The target is a GYD domain-containing protein from a Deltaproteobacteria bacterium: MIQINNAKLLKGYDHWKNEFEKESNIQMRERAGIKVLAYGWNEERERMYSVVEIESPESVKQVLMSPEGMQAIQDAGVDMTSMEMIPLT

The starting binder is a nanobody: EVQLVESGGGLVQAGGSLRLSCAASGSITGVFLQRWYRQAPGKQRELVASITFNGITKYVDSVKGRFTISRDNAENTLYLQMNSLKPEDTAVYYCWDNGIGDEIRDYWGQGTQVTVSS

Computed backbone of the complex, before any changes:
């Protein structure tokens, strides 16, 4: 299934991109069954957007609700209170 | 499936306090992000407060220092403590959950009316 994620960033897009592209974070997403299709910054809305293919909702839960996934999201500067997850069917 | 029910609304004088509750019937381990929204007559629904499952909170500026969002995991209940209420806080208040269960989706409560008299 395909999902659009978006959020505000507390540390800027370049910082987020560097964290997002870290090998440890790539491997964490791969283990959870999350394939990144596209990502970028929207200047007008001041939000990061990503498009992912997920194996199941469990894939998202394994990242978002694990201690290491939460730490990675915080380290990347994602404003977690702003997160939107929009499934496409 | 998550079912959300708000309570604790009512009529209160300016300067008073109310505590809103939102009971969730679904698995609390699947709820990542919870929010309170409000909608005043003739206005768009607006975000009031947010809390993540690990306790990170955020508030709209107009309620900072007056409202507190919290969660009781043992009772599976979301709260909004509203102090120093003003007439402009008059609205229908909605709880909202972003659930990760059989699917990823939003859940909305039915709303509870808060009316603050001058």
């Amino acid at each position: 299934m395909i999902q659009i994620n978006n959020a505000k960033l507390l540390k800027g897009y370049d910082h987020w991109k560097n964290e997002f592209e870290k090998e440890s974070n790539i491997q964490m997403r791969e283990r959870a069954g999350i394939k990144v299709l596209a990502y970028g910054w929207n200047e007008e809305r001041e939000r990061m957007y990503s498009v992912v293919e997920i194996e199941s909702p469990e894939s998202v839960k394994q990242v978002l609700m694990s201690p290491e996934g939460m730490q990675a999201i915080q380290d990347a500067g994602v404003d977690m209170t702003s997160m939107e997850m929009i499934p496409l069917t | 499936e998550v079912q959300l029910v708000e309570s604790g609304g009512g009529l209160v004088q300016a300067g008073g306090s109310l505590r809103l509750s939102c009971a969730a019937s679904g698995s609390i381990t699947g709820v990542f992000l919870q929010r309170w929204y409000r909608q005043a007559p003739g206005k768009q629904r607006e975000l009031v407060a947010s809390i993540t499952f690990n306790g990170i909170t955020k508030y709209v500026d107009s309620v900072k220092g007056r409202f507190t969002i919290s969660r009781d995991n043992a009772e599976n209940t979301l709260y909004l403590q509203m102090n120093s209420l003003k007439p402009e806080d008059t609205a229908v208040y909605y709880c909202w959950d972003n659930g990760i269960g059989d699917e990823i989706r939003d859940y909305w409560g039915q709303g509870t009316q808060v009316t603050v008299s001058s």

Residues are numbered sequentially along each chain, not by an antibody scheme. Nothing here is measured; every structure and outcome is predicted.

The site is largely helical and rich in methionine. Target Pro57, Val60, Leu64, Met65, Met70, Met80, Met83 and Met85 offer hydrophobic surface, alongside the polar Lys61, Asp79 and Thr81. The nanobody meets it with all three binding loops, CDR1 to CDR3. Every replacement is made in the binder and compared with the baseline, the best design so far.

## Round 1

Consider glutamine in place of Thr29, arginine in place of Ser50 and aspartate in place of Thr52. Do they raise, lower or preserve predicted binding?

Result: They lower it sharply, and no reliable pose emerges. In the baseline, CDR1's Thr29 only grazes the target, while CDR2's Ser50 and Thr52 rest against target Thr81, with Thr52 also on Met80. Charges may suit those close contacts poorly, though no single replacement can be blamed.

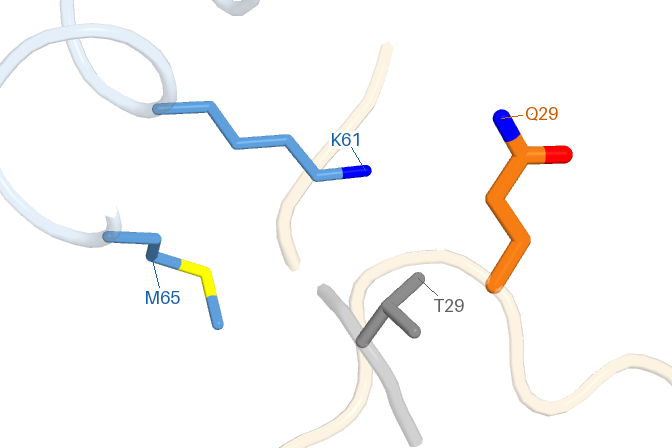
Glutamine in place of Thr29, overlaid on the baseline pose near target Lys61 and Met65, with the old side chain gray, the new orange and target residues blue. Only one of the repeated predictions is pictured each time, with dashes for its possible hydrogen bonds; a bond that most other predictions lack is treated as absent in the text.

## Round 2

How does a variant with asparagine in place of Gly30 and phenylalanine in place of Asn98 compare with the baseline?

Result: It probably underperforms by a wide margin, and its placement is uncertain. Gly30 in CDR1 brushes target Lys61 and Met65, and Asn98 in CDR3 brushes Met85. Such light contacts do not explain the drop.

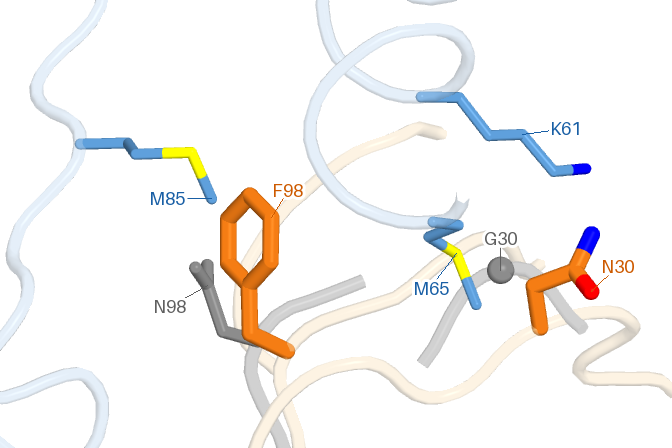
Asparagine in place of Gly30 and phenylalanine in place of Asn98, overlaid near target Lys61, Met65 and Met85.

## Round 3

Could methionine in place of Phe53 cost the binder some grip?

Result: Yes, the predicted grip loosens. Both side chains reach from CDR2 to target Met65 and Met70, but a flexible chain may fit them less snugly than a flat ring. Binder Thr29 gains a hydrogen bond to target Lys61, while binder Ile100 leaves Met85.

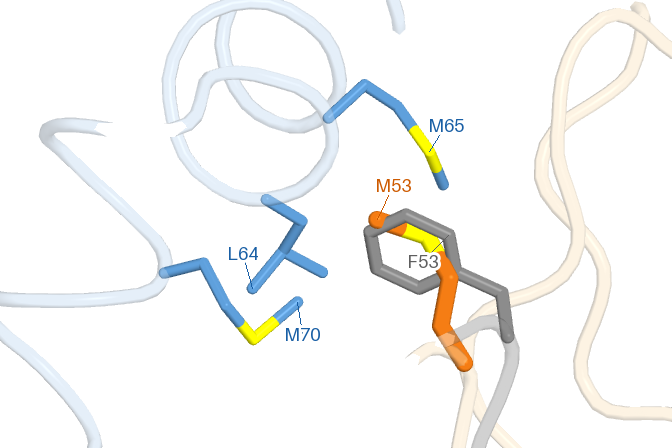
Methionine in place of Phe53, with target Leu64, Met65 and Met70.

## Round 4

With aspartate in place of Gly30, valine in place of Thr52 and leucine in place of Ile56, is the binder predicted to bind more strongly?

Result: Yes, it appears to, and it becomes the baseline. Where glycine scarcely reached, Asp30 lies against target Lys61 and Met65 and forms a salt bridge with the lysine. In CDR2, Val52 keeps target Met80 and Thr81 while shedding a hydroxyl, and Leu56 adds Thr81 to its Met80 contact. Charge pairing and hydrophobic packing may both help.

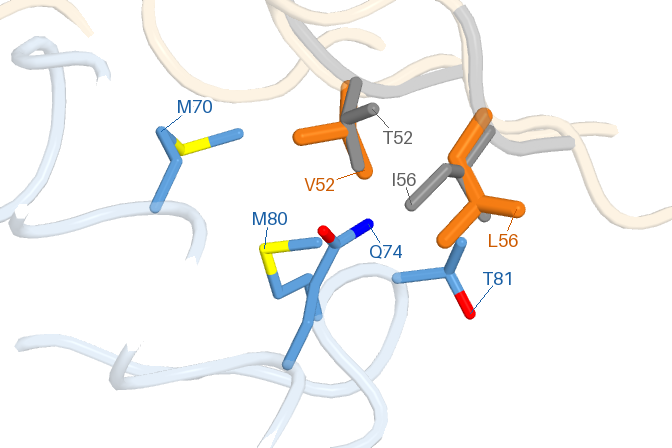
Valine in place of Thr52 and leucine in place of Ile56, with target Met70, Gln74, Met80 and Thr81.

## Round 5

With tyrosine in place of Phe32 and leucine in place of Asn98, would you expect a stronger or weaker binder?

Result: Stronger, by prediction, and both replacements carry forward. In CDR1, Phe32 touches target Leu64 and Met83; Tyr32 also reaches Met65, Met80 and Met85. Leu98 settles onto Met85, which asparagine only skimmed. Binder Ile100 trades target Pro57 for Leu64 and Met65. The pair plausibly covers the methionine-rich surface more fully.

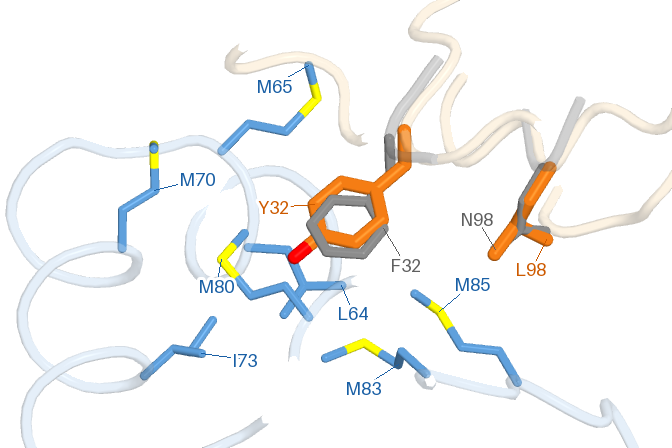
Tyrosine in place of Phe32 and leucine in place of Asn98, with target Leu64, Met65, Met80, Met83 and Met85.

## Round 6

Does a variant with glutamine in place of Asn54, glycine in place of Ile100 and arginine in place of Asp102 bind more tightly than the baseline?

Result: No, far less tightly in the model, with no dependable pose. CDR2's Asn54 had met target Met70, and CDR3's Asp102 had grazed Pro57. Losing Ile100, which spans target Lys61, Leu64, Met65 and Met85, is a likely but unproven cause.

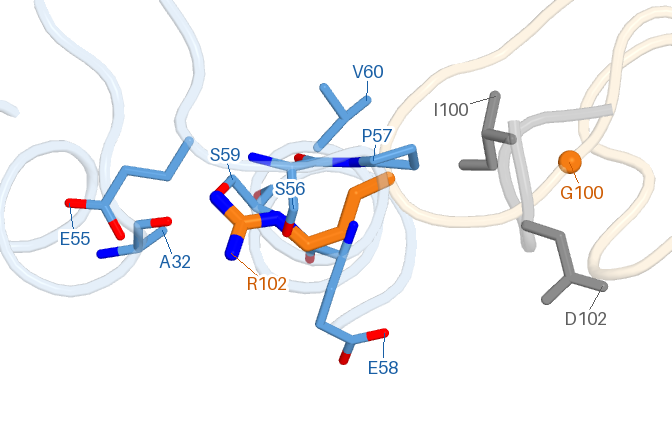
Glycine in place of Ile100 and arginine in place of Asp102, overlaid near target Ser56, Pro57 and Val60.

## Round 7

Consider leucine in place of Phe53 and histidine in place of Leu98. Do they raise, lower or preserve predicted binding?

Result: They lower it. Leu53 keeps target Met65 and Met70, and His98 keeps Met85, but the first is smaller and the second more polar, perhaps weakening the packing. Binder Tyr32 also loses target Met65, and binder Arg35 loses a hydrogen bond to the Met83 backbone.

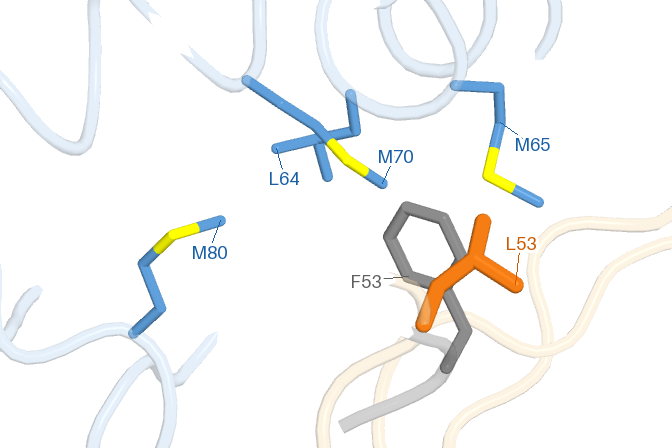
Leucine in place of Phe53, with target Leu64, Met65, Met70 and Met80.

## Round 8

Evaluate asparagine in place of Asp30, histidine in place of Tyr32 and isoleucine in place of Thr57. How does this variant compare?

Result: It probably falls far below the baseline, and cannot be placed with confidence. Asparagine lacks the charge that pairs with target Lys61, and histidine is smaller and more polar than the ring nestled among the methionines. Either could matter. CDR2's Thr57 had only slight contact with target Thr81.

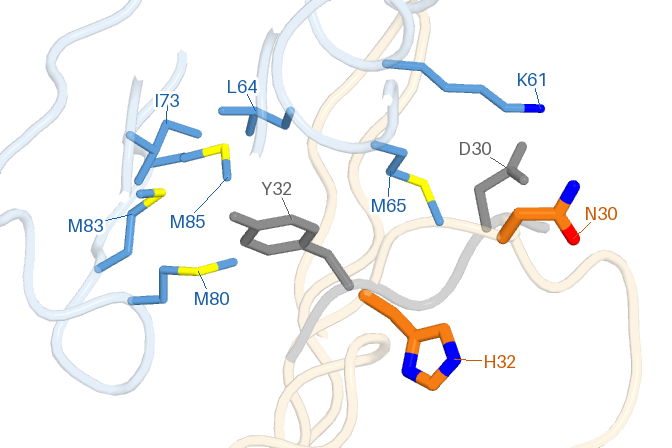
Histidine in place of Tyr32 and asparagine in place of Asp30, overlaid near target Lys61, Leu64, Met65 and Met80.

## Round 9

Could leucine in place of Tyr32, phenylalanine in place of Asp102 and glycine in place of Glu103 cost the binder some grip?

Result: Yes, the predicted grip loosens greatly. Leu32 retains target Leu64, Met83 and Met85 but misses Met65 and Met80, suggesting it is too short. Both CDR3 positions had merely brushed target Pro57; Gly103 still does, while Phe102 finds no lasting partner.

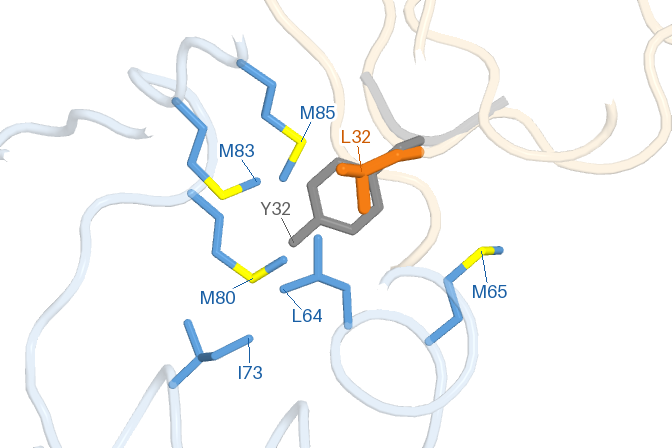
Leucine in place of Tyr32, with target Leu64, Met65, Met80, Met83 and Met85.

## Round 10

Is the variant with asparagine in place of Gly101 predicted to bind more strongly?

Result: No, it appears to bind more weakly. Either residue hardly meets target Pro57, but neighboring Ile100 shifts toward that proline and off target Leu64 and Met65. Glycine may permit a CDR3 shape that seats its neighbor better.

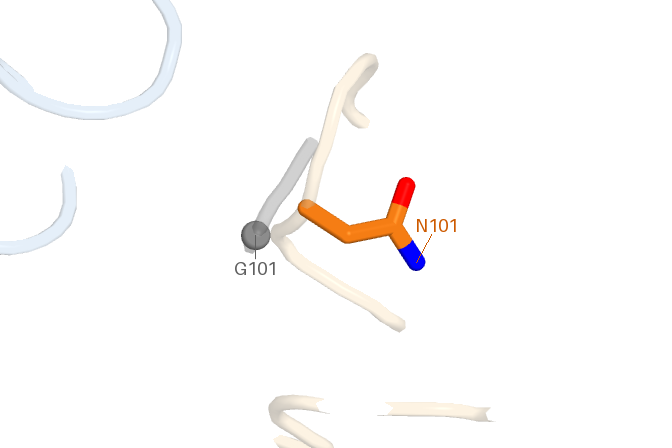
Asparagine in place of Gly101, with no target residue close enough to draw.

## Round 11

With lysine in place of Phe53, would you expect a stronger or weaker binder?

Result: Much weaker, by prediction, with no trustworthy pose. The ring had rested on target Met65 and Met70, which offer no partner for a positive charge.

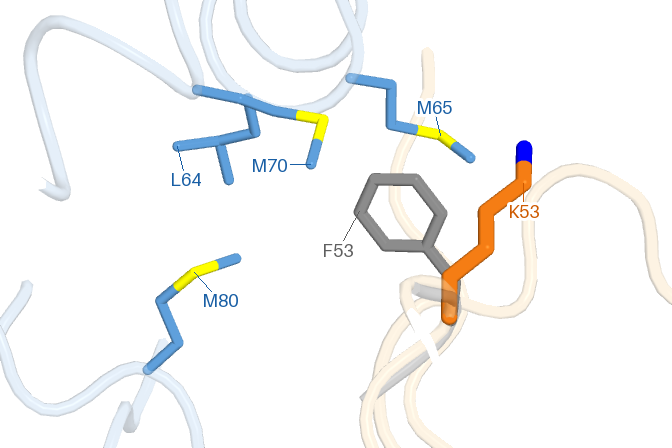
Lysine in place of Phe53, overlaid near target Leu64, Met65 and Met70.

## Round 12

Does aspartate in place of Tyr32 make binding tighter than the baseline's?

Result: No, modelled binding is far weaker and the pose is unresolved. A short, charged side chain is presumably a poor substitute for a ring surrounded by target Leu64, Met65, Met80, Met83 and Met85.

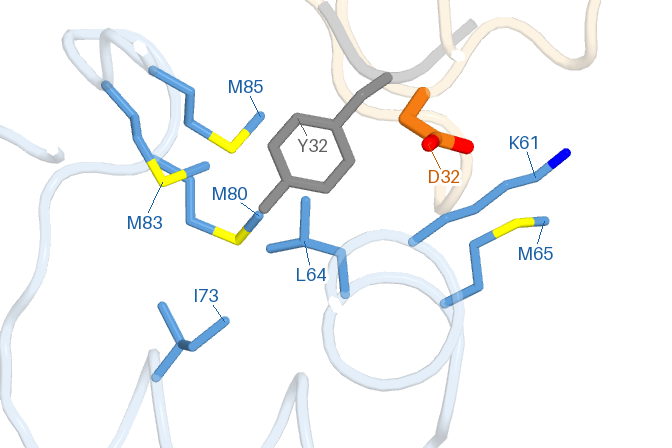
Aspartate in place of Tyr32, with target Leu64, Met65, Met80, Met83 and Met85.

## Round 13

Consider tryptophan in place of Leu33 and phenylalanine in place of Ile100. Do they raise, lower or preserve predicted binding?

Result: They lower it. In CDR1, Trp33 exchanges target Thr81 for Leu64, Met80, Met83 and Met85, and hydrogen-bonds to the Met80 backbone. Yet Phe100 keeps only Lys61 and Leu64, binder Tyr32 loses Leu64, and the Asp30 salt bridge breaks. The added bulk seems to displace established contacts.

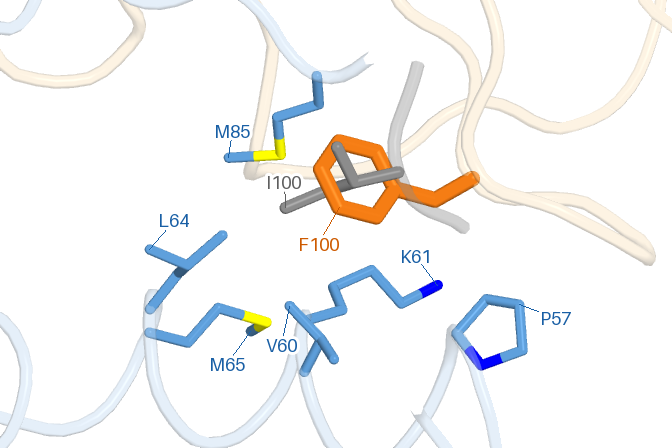
Phenylalanine in place of Ile100, with target Lys61, Leu64, Met65 and Met85.

## Round 14

Evaluate phenylalanine in place of Leu33 and threonine in place of Val52. How does this variant compare?

Result: It probably trails the baseline badly. Phe33 leaves target Thr81 for Met80, Met83 and Met85, while Thr52 keeps valine's partners. Despite new hydrogen bonds elsewhere, binder Phe53, Asn54 and Leu56 lose target Met65, Met70 and Thr81 respectively. A ring at position 33 may pry CDR2 away, though threonine could contribute.

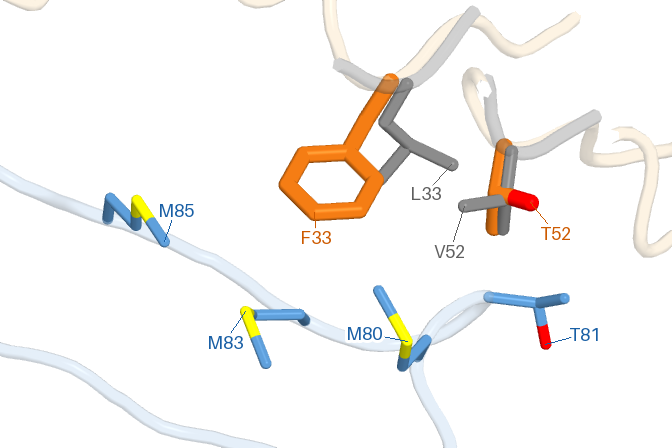
Phenylalanine in place of Leu33 and threonine in place of Val52, with target Met80, Thr81, Met83 and Met85.

## Round 15

Could asparagine in place of Phe53 cost the binder some grip?

Result: Yes, the predicted grip loosens. The small polar side chain only skims target Met65 and Met70, apparently unable to fill the ring's space. As in round 7, binder Tyr32 loses Met65 and Arg35 loses its bond to Met83.

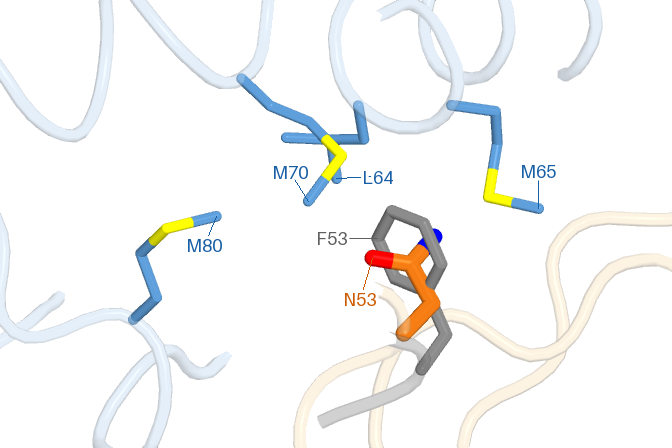
Asparagine in place of Phe53, with target Leu64, Met65 and Met70.

## Round 16

Is the variant with phenylalanine in place of Ile100 predicted to bind more strongly?

Result: Yes, it appears to, and it becomes the baseline. The ring keeps target Lys61, Leu64 and Met65 and trades Met85 for Val60, plausibly lying well along the helix. Binder Leu33 gains target Met83, Glu103 gains Pro87, and the Ile104 backbone hydrogen-bonds to Gln3. Since phenylalanine helps alone, the loss in round 13 points to Trp33 or to the combination.

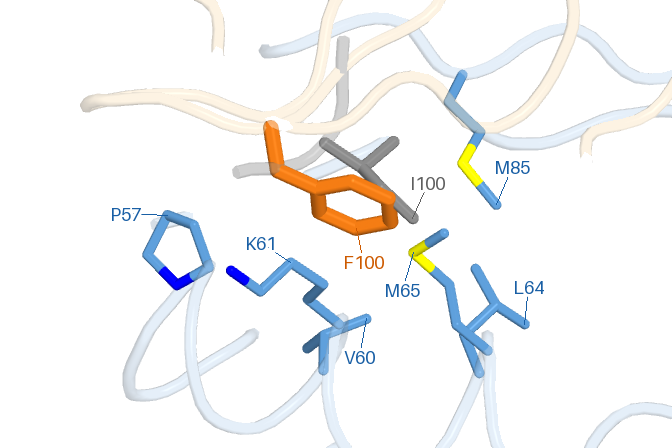
Phenylalanine in place of Ile100, with target Val60, Lys61, Leu64 and Met65.

## The best design

The best design carries Asp30, Tyr32, Val52, Leu56, Leu98 and Phe100. Its modelled interface is confident, and it is predicted to bind far better than the start.

Its sequence is: EVQLVESGGGLVQAGGSLRLSCAASGSITDVYLQRWYRQAPGKQRELVASIVFNGLTKYVDSVKGRFTISRDNAENTLYLQMNSLKPEDTAVYYCWDLGFGDEIRDYWGQGTQVTVSS

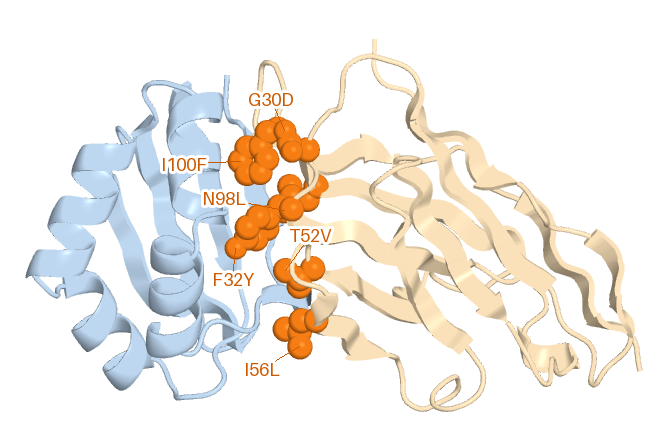
The final complex, target pale blue and binder pale orange, with side chains that differ from the start as orange spheres.

## What the target wants

The predictions favor aromatic rings at three binder positions: Tyr32 among target Leu64, Met65, Met80 and Met83; Phe53 on Met65 and Met70; and Phe100 along the helix from Val60 to Met65. Medium-sized hydrophobic residues suit binder positions 33, 52, 56 and 98, although these are only varied alongside other replacements.

Polar contacts complete the modelled interface. Binder Asp30 pairs with target Lys61, binder Lys58 with target Asp79, and binder Arg35 with the backbone of target Thr81 and Met83.

The predictions favor keeping Gly101, and avoiding charged or smaller side chains at positions 32 and 53. They also disfavor large rings at position 33, where new contacts come with losses elsewhere.